Q: Let's start with the target: what is it? Here are the two sequences.
Target sequence: MTTLTTQITTFVTNTMSQQDPSHNPEHVHRVVQLAKHIFTHEKARSNKPLDENVIHLAALLHDIEDRKYQNSVARAVQGQGMADGEGLVYSVLVSYGAESELAERVQTIVSHVSYTTEREKPETVRGLIEGRFPELAVVQDADRLDAIGAVGIGRCFTFLGAKGREFCEGGRWVMGNAIEHFEEKLERLEGMMKTETGREMARVRTARLKEFRAWWAEEMNEAA
Starting binder sequence: MNAMDVEKLSKIFSPKTMLMLMVLFAKDEGKEMSEEEMKEFFSYLKAGDIKGAKEFRENFFSR

Modelled complex:
């Protein structure tokens, strides 16, 4: 554990304290631990070198950016006579003294972790993982594992309660919207796992989602 | 109540990084910064006008 990694952990803990429990520093902590677990088992299986420090930093910082705003920030900076700059992950890392090469590597990984990014650019994500960024597979799996299983169920309903009015049509939402999300996205994440360790863990967690949905349906039928 | 401390963070982070953090904190509180608001906040930081940047933040989050 380096001085840089400690500083970034403190930064994330202290400045990313959200009121919404589905996306708070505790999520980041679980993803870090899942990424370490996957790294340990994949290191024993793989001929490809995996950089534990890169994985750790990427897991810590994976949730601080929103691609929705990146272009607007770039335009605002450029409109003040500044060149288009680097992303937030890169900037935070170099501000804490990281070498530019490390910061660029972590930024690239973080920029390609999300489900939405992979759906939009599947060949880019594949090329990065198969090429120079095998760490992306570890971080991506860790992040997606936290969205499924018992923890993922809790996160899904917490998000619905905090943000459901914003994301549901007509501003009306019901608990069943979370169950629909299981089928639409969460149960599909198993098939998108990139590491053998991630696939093994996702199989178990996905089975739990399917069991929960069946229990839910049974109870709703009894109340009908 | 967000934890964005402009004075403290500006001692660590560049004006560009501070703008990106402001966008992050706005999103965390369910708010959106317009491009014009981004330009205004950034201009205070670029000029070293920390007092102006602090007042901008306070006004933005009080709305």
């Amino acid at each position: 554990m380096t001085t840089l990694t400690t500083q970034i952990t403190t930064f994330v803990t202290n400045t990313m304290s959200q009121q919404d429990p589905s996306h708070n520093p505790e999520h980041v902590h679980r993803v870090v631990q899942l990424a370490k677990h996957i790294f340990t088992h994949e290191k024993a299986r793989s001929n490809k070198p995996l950089d534990e420090n890169v994985i750790h930093l990427a897991a810590l910082l994976h949730d601080i950016e929103d691609r929705k705003y990146q272009n607007s920030v770039a335009r605002a900076v450029q409109g003040q006579g500044m060149a288009d700059g680097e992303g937030l992950v890169y900037s935070v890392l170099v501000s804490y003294g990281a070498e530019s090469e490390l910061a660029e590597r972590v930024q690239t990984i973080v920029s390609h972790v999300s489900y939405t990014t992979e759906r939009e650019k599947p060949e880019t994500v594949r090329g990065l993982i198969e090429g120079r960024f095998p760490e992306l597979a570890v971080v991506q799996d860790a992040d997606r594992l936290d969205a499924i299983g018992a923890v993922g169920i809790g996160r899904c309903f917490t998000f619905l309660g905090a943000k459901g009015r914003e994301f549901c049509e007509g501003g009306r939402w019901v608990m069943g919207n979370a169950i629909e999300h299981f089928e639409e996205k969460l149960e599909r994440l198993e098939g998108m796992m990139k590491t053998e360790t991630g696939r093994e863990m996702a199989r178990v967690r996905t089975a739990r989602l399917k069991e929960f949905r069946a229990w839910w349906a049974e109870e709703m039928n009894e109340a009908a | 109540m967000n934890a964005m401390d402009v004075e403290k963070l500006s001692k660590i982070f560049s004006p560009k990084t501070m703008l990106m953090l402001m966008v992050l904190f706005a999103k965390d509180e369910g708010k959106e910064m317009s491009e014009e608001e981004m330009k205004e906040f950034f201009s205070y930081l670029k000029a070293g006008d920390i007092k102006g940047a602090k007042e901008f933040r306070e006004n933005f989050f009080s709305r």

A: It is an HD/PDEase domain-containing protein from Eurotiales, an order of fungi, and the sequence may be one domain of it. The binder is a 63-residue minibinder. Structures and outcomes here are all computed, never measured, so whether any of these designs really binds is unknown.

Q: What does the binding site look like?

A: It is mostly helical. The target's F11, V73, V77, L88, V92, V94 and Y96 offer greasy surface, M82 adds more from a loop, and D84, E86 and R75 bring charge. In the starting model, the binder's second helix supplies many of the contacts: K16 hydrogen-bonds to the backbone of the target's G85 and E86, L21 rests on F11, and K27 pairs with D66. Beside it, the binder's F13 meets V92, S95 and Y96, and F42, on the third helix, meets V77, Q80 and M82.

Q: The first candidate is L24T/K31E/E35D. In the starting binder, L24 packs against the target's I64, K31 hardly reaches Y69, and E35 forms a salt bridge with R75. What's the likely effect?

A: Likely a loss in binding, and a large one. The model no longer settles on a dependable pose, so there are no new contacts to read. Threonine is smaller and more polar than leucine, which may suit a greasy contact poorly, but three substitutions came together and none can be singled out. The starting binder remains the best design so far.

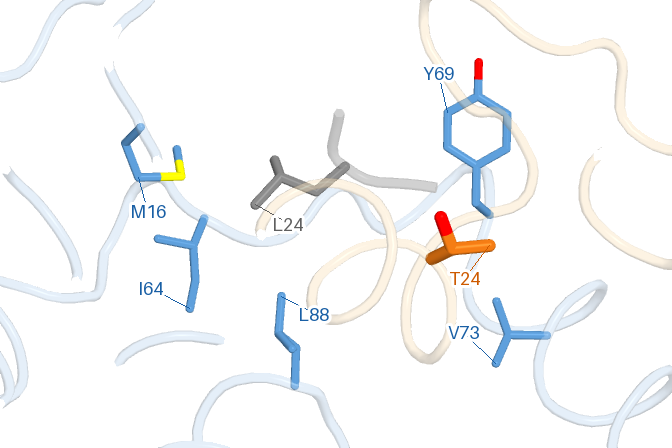
Close-up of L24T near the target's M16, I64, Y69, V73 and L88, with the old side chain gray, the new one orange and the target's residues blue. These views use one predicted model apiece and draw its polar contacts as dashes; the description keeps to bonds found in a majority of the models.

Q: Next is D28H, on the second helix. D28 lies against the target's Q18. Is this variant predicted to bind the target more strongly?

A: Yes, it appears to bind much more strongly. H28 packs on the target's F11 and N14 and hydrogen-bonds to N14. The whole pose shifts too: the binder's A3 now meets Y96, L9 meets S95, and F13 leaves V92, S95 and Y96 for a place by E86. An aromatic ring that can also hydrogen-bond probably suits F11 and N14 better than a carboxylate, though the shift may account for part of the gain. D28H is carried forward.

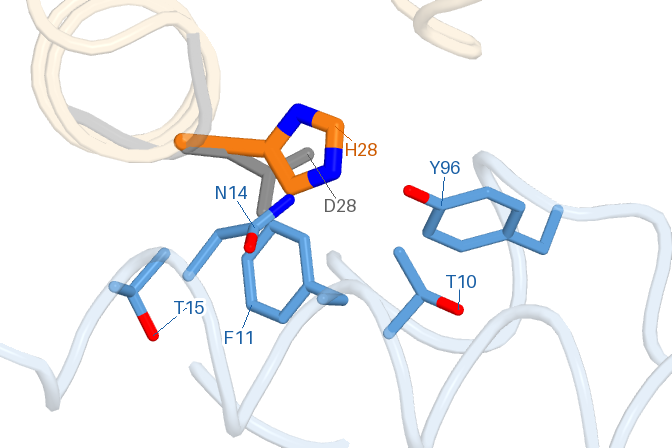
Close-up of D28H near the target's T10, F11, N14, T15 and Y96.

Q: Could you give me your best estimate of whether F13I/F25A/E35K strengthens, weakens or preserves binding? F13 now packs on the target's E86, Y90, S91 and V94, F25 on F11, S95 and Y96, and E35 pairs with R75.

A: Weakens, by this estimate, and severely. No reliable pose comes back. Two aromatic rings are lost and a lysine now faces the target's positively charged R75, any of which could hurt; the trio can't be untangled. The D28H design stays in place.

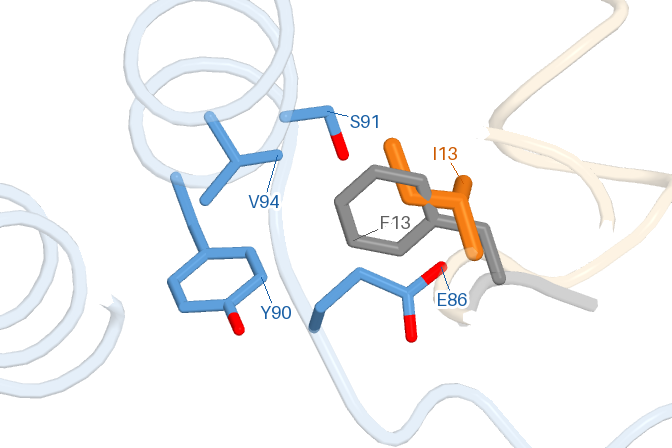
Close-up of F13I near the target's E86, Y90, S91 and V94.

Q: I'm deciding whether to order the T17N variant. T17, on the second helix, hydrogen-bonds to the target's E86 and packs against it. Is it better or worse than the best design so far?

A: Worse; predicted binding drops sharply. Yet N17 packs on the target's G85 and hydrogen-bonds to S91 and to the backbone of E86, and the binder's M20, K27 and M38 pick up contacts with L88, D66 and V73. The contacts don't explain the result. T17 stays.

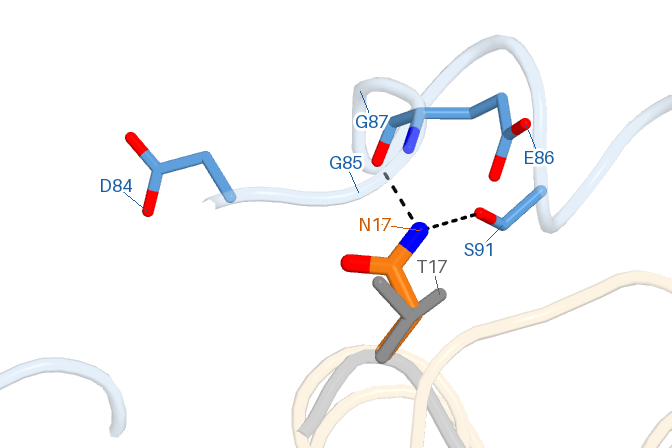
Close-up of T17N near the target's D84, G85, E86, G87 and S91.

Q: Does L24Y confer improved recognition of the target? In the shifted pose, L24 packs on the target's F11, T15, Y69 and L88.

A: No; recognition is predicted to be unaffected. Y24 keeps T15 and L88, adds I64 and a hydrogen bond to Q19, and gives up F11 and Y69. The pose moves as well, with the binder's F13 going to F11 and V92 while A3 and L9 lose Y96 and S95. Tyrosine is large and partly greasy, so it may simply trade one set of contacts for another. The best design so far keeps L24.

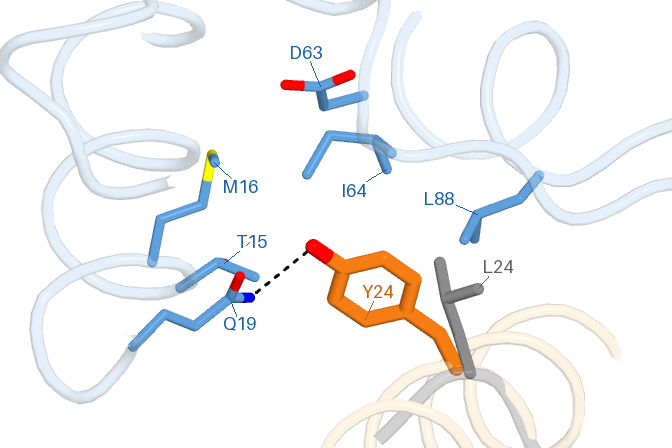
Close-up of L24Y near the target's T15, M16, Q19, D63, I64 and L88.

Q: Explain whether the K16F variant gains or loses affinity. K16, near the start of the second helix, currently forms a salt bridge with the target's D84.

A: It gains affinity, by this prediction, and plainly so. F16 packs on the target's V73, A74, V77, G81 and M82. The binder's S14 also gains a hydrogen bond from its own backbone to E86, while M38 loses S72. The likely reason is that a greasy ring fits this greasy patch better than a charged chain does. K16F joins D28H in the best design so far.

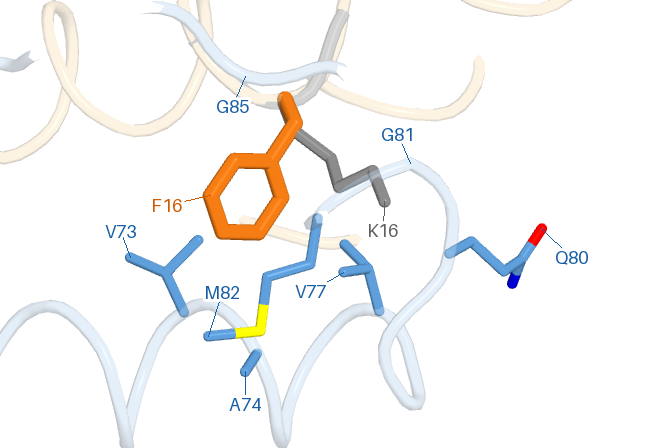
Close-up of K16F near the target's V73, A74, V77, Q80, G81, M82 and G85.

Q: What's the likely effect of F13Y? F13 sits in the loop before the second helix, against the target's E86, Y90, S91 and V94.

A: Likely a loss in binding, and a large one. The model finds no pose it can trust. The only difference is one added hydroxyl, so this spot may not tolerate the extra size or polarity, but with no contacts to inspect that is a guess. F13 is kept.

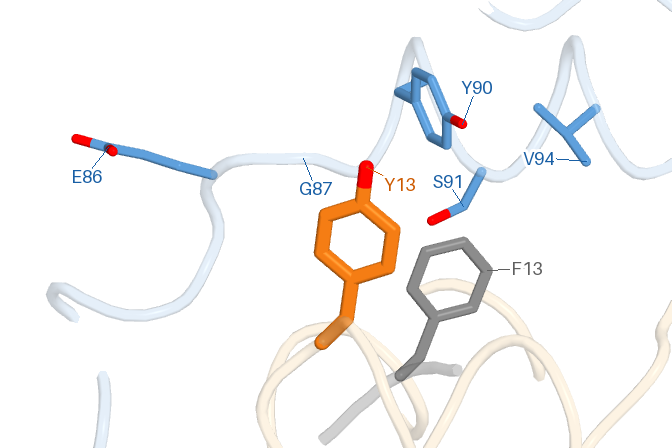
Close-up of F13Y near the target's E86, G87, Y90, S91 and V94.

Q: Is L9K/F13Y/L24F predicted to bind more strongly? L9 packs on the target's S95, F13 is where we left it, and L24 touches F11, T15 and L88.

A: No, it appears to bind far more weakly, again without a trustworthy pose. F13Y alone was already predicted to cost a great deal, which may be enough to account for this. What L9K and L24F contribute stays unknown. Nothing changes in the best design so far.

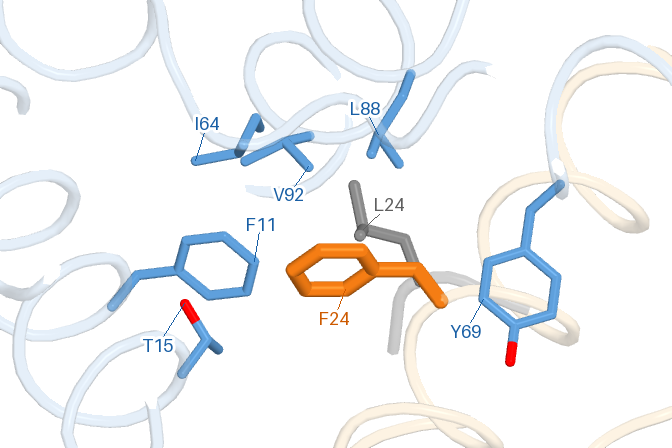
Close-up of L24F near the target's F11, T15, I64, Y69, L88 and V92.

Q: Could you estimate whether F16S strengthens, weakens or preserves binding? F16 packs on the target's V73, A74, V77, G81 and M82.

A: Weakens, by this estimate, and by a wide margin. S16 only grazes V77 and M82. The pose shifts, and the binder's A3 and L9 let go of S95 and Y96. Serine is probably too small and too polar to cover this greasy patch. F16 remains.

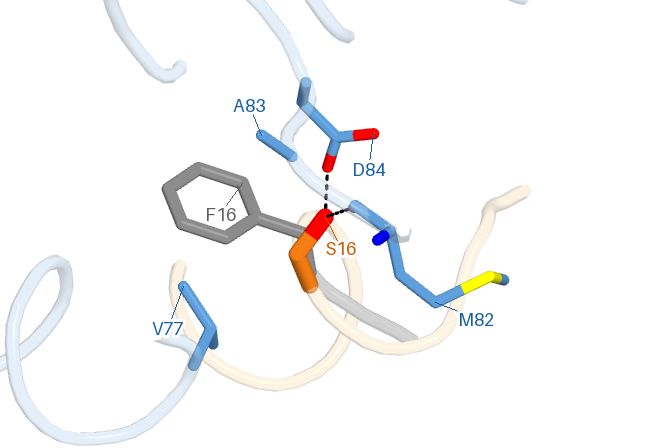
Close-up of F16S near the target's V77, M82, A83 and D84.

Q: Would the A3E variant bind better or worse than the best design so far? A3, near the binder's start, packs on the target's S95 and Y96.

A: Worse; predicted binding drops, though less drastically than with F16S. E3 holds no lasting contact with the target. A charged side chain likely gains little beside Y96, where a small neutral one could nestle. A3 stays.

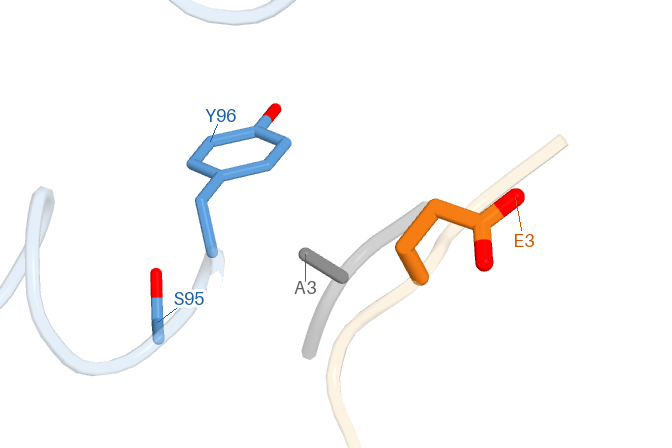
Close-up of A3E near the target's S95 and Y96.

Q: Does K27H confer improved recognition? K27, on the second helix, now packs on the target's T15.

A: No, recognition is predicted to worsen. H27 keeps T15 and adds Y69, while the binder's V23 loses Y69. That looks like an even exchange, so the contacts don't really account for the drop. K27 is retained.

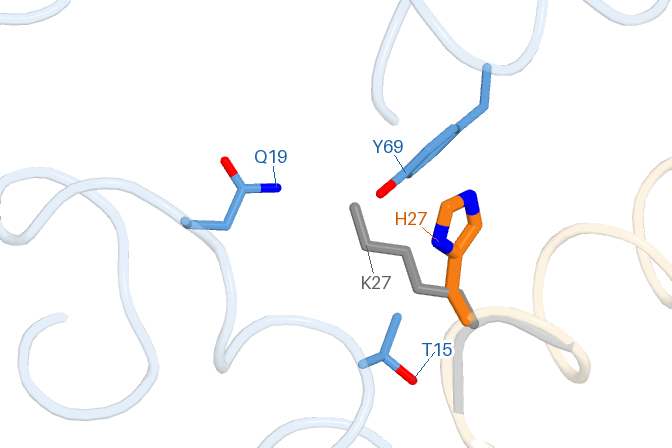
Close-up of K27H near the target's T15, Q19 and Y69.

Q: Does A3P/K27A/K39R gain or lose affinity? A3 and K27 sit as described, and K39, on the third helix, packs on the target's A76.

A: Neither; affinity is predicted to be conserved. P3 still meets S95 and Y96, A27 swaps T15 for Y69, and R39 only brushes A76. The binder's E35 and M38 pick up R75 and S72. Proline is neutral and compact, which may be why it keeps alanine's contacts, but small effects could be cancelling within the trio. The best design so far is unchanged.

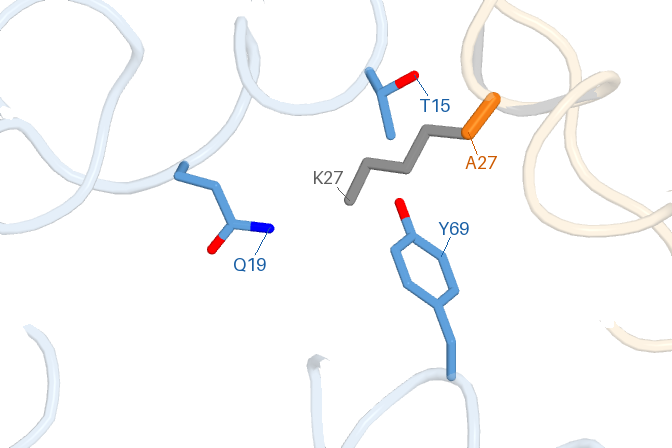
Close-up of K27A near the target's T15, Q19 and Y69.

Q: What's the likely effect of L21R? L21, mid-helix, packs on the target's S91 and V92.

A: Likely a loss in binding, and a large one. R21 hydrogen-bonds to S91, including its backbone, and to S95, but no longer packs on V92. The binder's L9 loses S95, and F13 loses E86 and V94. A charged chain probably fits poorly where leucine met a greasy surface, and the new hydrogen bonds don't appear to make up for it. L21 stays.

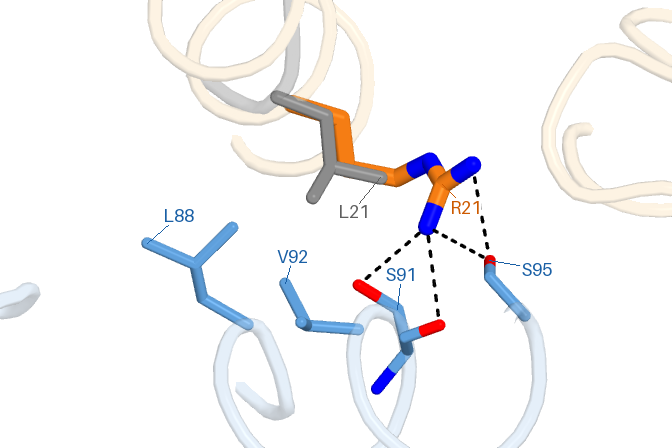
Close-up of L21R near the target's L88, S91, V92 and S95.

Q: Is K8R/I12K/K27I predicted to bind more strongly? K8 has no steady contact with the target, I12 only skims E86 and V94, and K27 packs on T15.

A: Yes, it appears to bind more strongly, by a plain margin. R8 hydrogen-bonds to the backbone of the target's V94 and S95, K12 packs on V94, and I27 packs on T15 and Y69. Arginine's hydrogen bonds and isoleucine's greasy surface are both plausible helpers, but the three can't be credited separately. All three are carried forward with D28H and K16F.

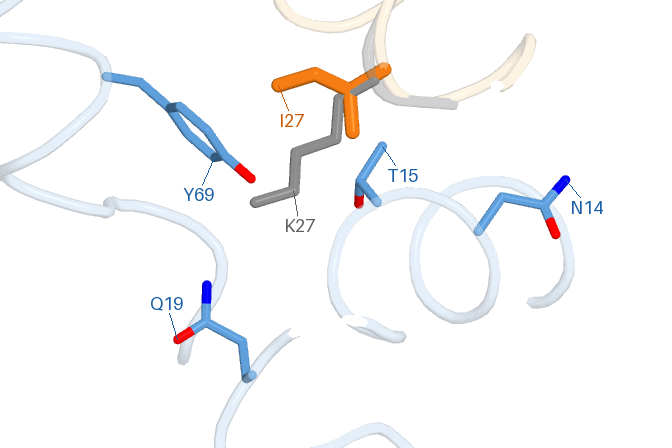
Close-up of K27I near the target's N14, T15, Q19 and Y69.

Q: Could you estimate the effect of A3P/K11P/E58D? A3 packs on the target's Y96; K11 and E58 touch nothing steadily.

A: Preserves binding, by this estimate. P3 meets S95 as well as Y96, and the other two positions still make no steady contact. Changes this far from the interface would be expected to matter little. The best design so far stands.

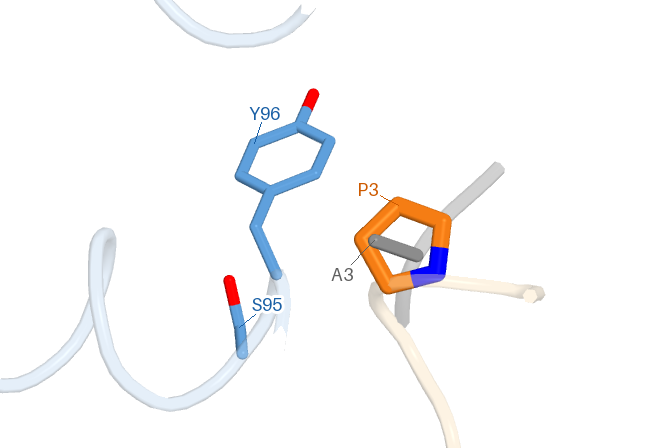
Close-up of A3P near the target's S95 and Y96.

Q: Is the M20R variant better or worse to order? M20, on the second helix, packs on the target's Q70, V73 and L88.

A: Neither, it's predicted to be about the same. R20 keeps L88 and forms a salt bridge with the target's E65. The binder's E32 gains a salt bridge with K68 and a hydrogen bond to Y69, while S14 loses D84 and L19 loses V73. The new charge pairing may offset the lost greasy contact. M20 is kept.

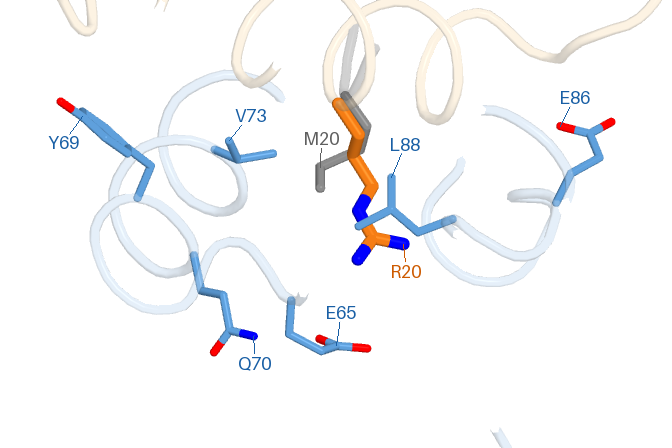
Close-up of M20R near the target's E65, Y69, Q70, V73, E86 and L88.

Q: Does T17S/L21I/E35G improve recognition? T17 hydrogen-bonds to the target's E86 and its backbone and packs there, L21 packs on S91 and V92, and E35 lies on R75.

A: No, recognition is predicted to worsen greatly. S17 keeps the hydrogen bonds but not the packing, I21 keeps only S91, and G35 just skims A76. The binder's S14 also loses its side-chain hydrogen bond to E86. Lost side-chain bulk is a likely theme, though no single substitution can be blamed. The best design so far is untouched.

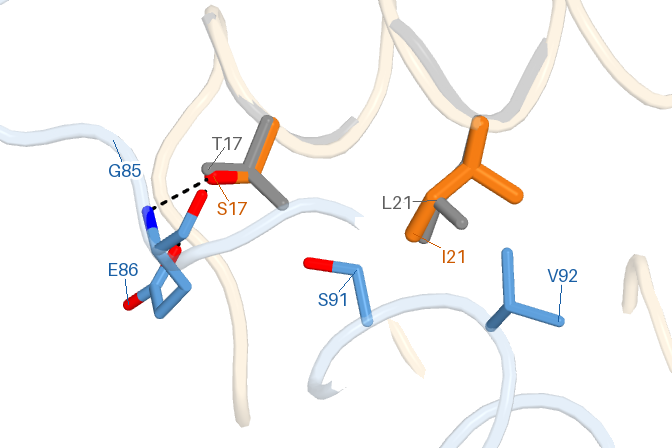
Close-up of T17S and L21I near the target's G85, E86, S91 and V92.

Q: So which design ends up best overall?

A: The one carrying K8R, I12K, K16F, K27I and D28H, predicted to bind far more strongly than the starting binder.
Final binder sequence: MNAMDVERLSKKFSPFTMLMLMVLFAIHEGKEMSEEEMKEFFSYLKAGDIKGAKEFRENFFSR

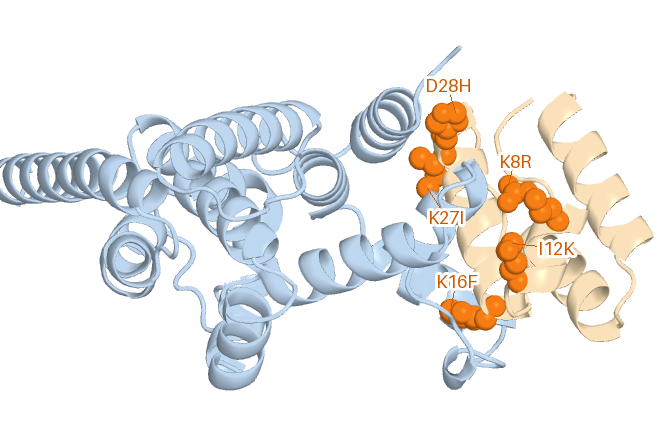
The whole final complex, with the target pale blue, the binder pale orange, and the side chains that differ from the start shown as orange spheres.

Q: What does this target want from a binder?

A: The predictions favor a greasy second helix with a few well-placed polar groups. At position 16 they favor phenylalanine over lysine, and serine fares badly, so a large greasy side chain should cover the target's V77 and M82. Position 21 wants leucine against S91 and V92; arginine is costly there. Position 13 favors phenylalanine, since even tyrosine loses heavily.

Among the polar contacts, histidine at 28 is favored over aspartate beside F11 and N14, and threonine at 17 over asparagine beside E86. Position 3 favors something small and neutral: glutamate hurts, while proline appears tolerable in the two combinations that included it.

Some positions are more forgiving. Leucine and tyrosine look equivalent at 24, as do methionine and arginine at 20. At 27, histidine is worse than lysine, while isoleucine is known only from the favorable trio with R8 and K12, so its own share is uncertain. Every change at E35 came inside a losing combination, so keeping glutamate near R75 is cautious rather than proven. Above all, avoid putting charge or lost bulk where the binder meets the greasy surface, and don't count on new hydrogen bonds to repay lost packing.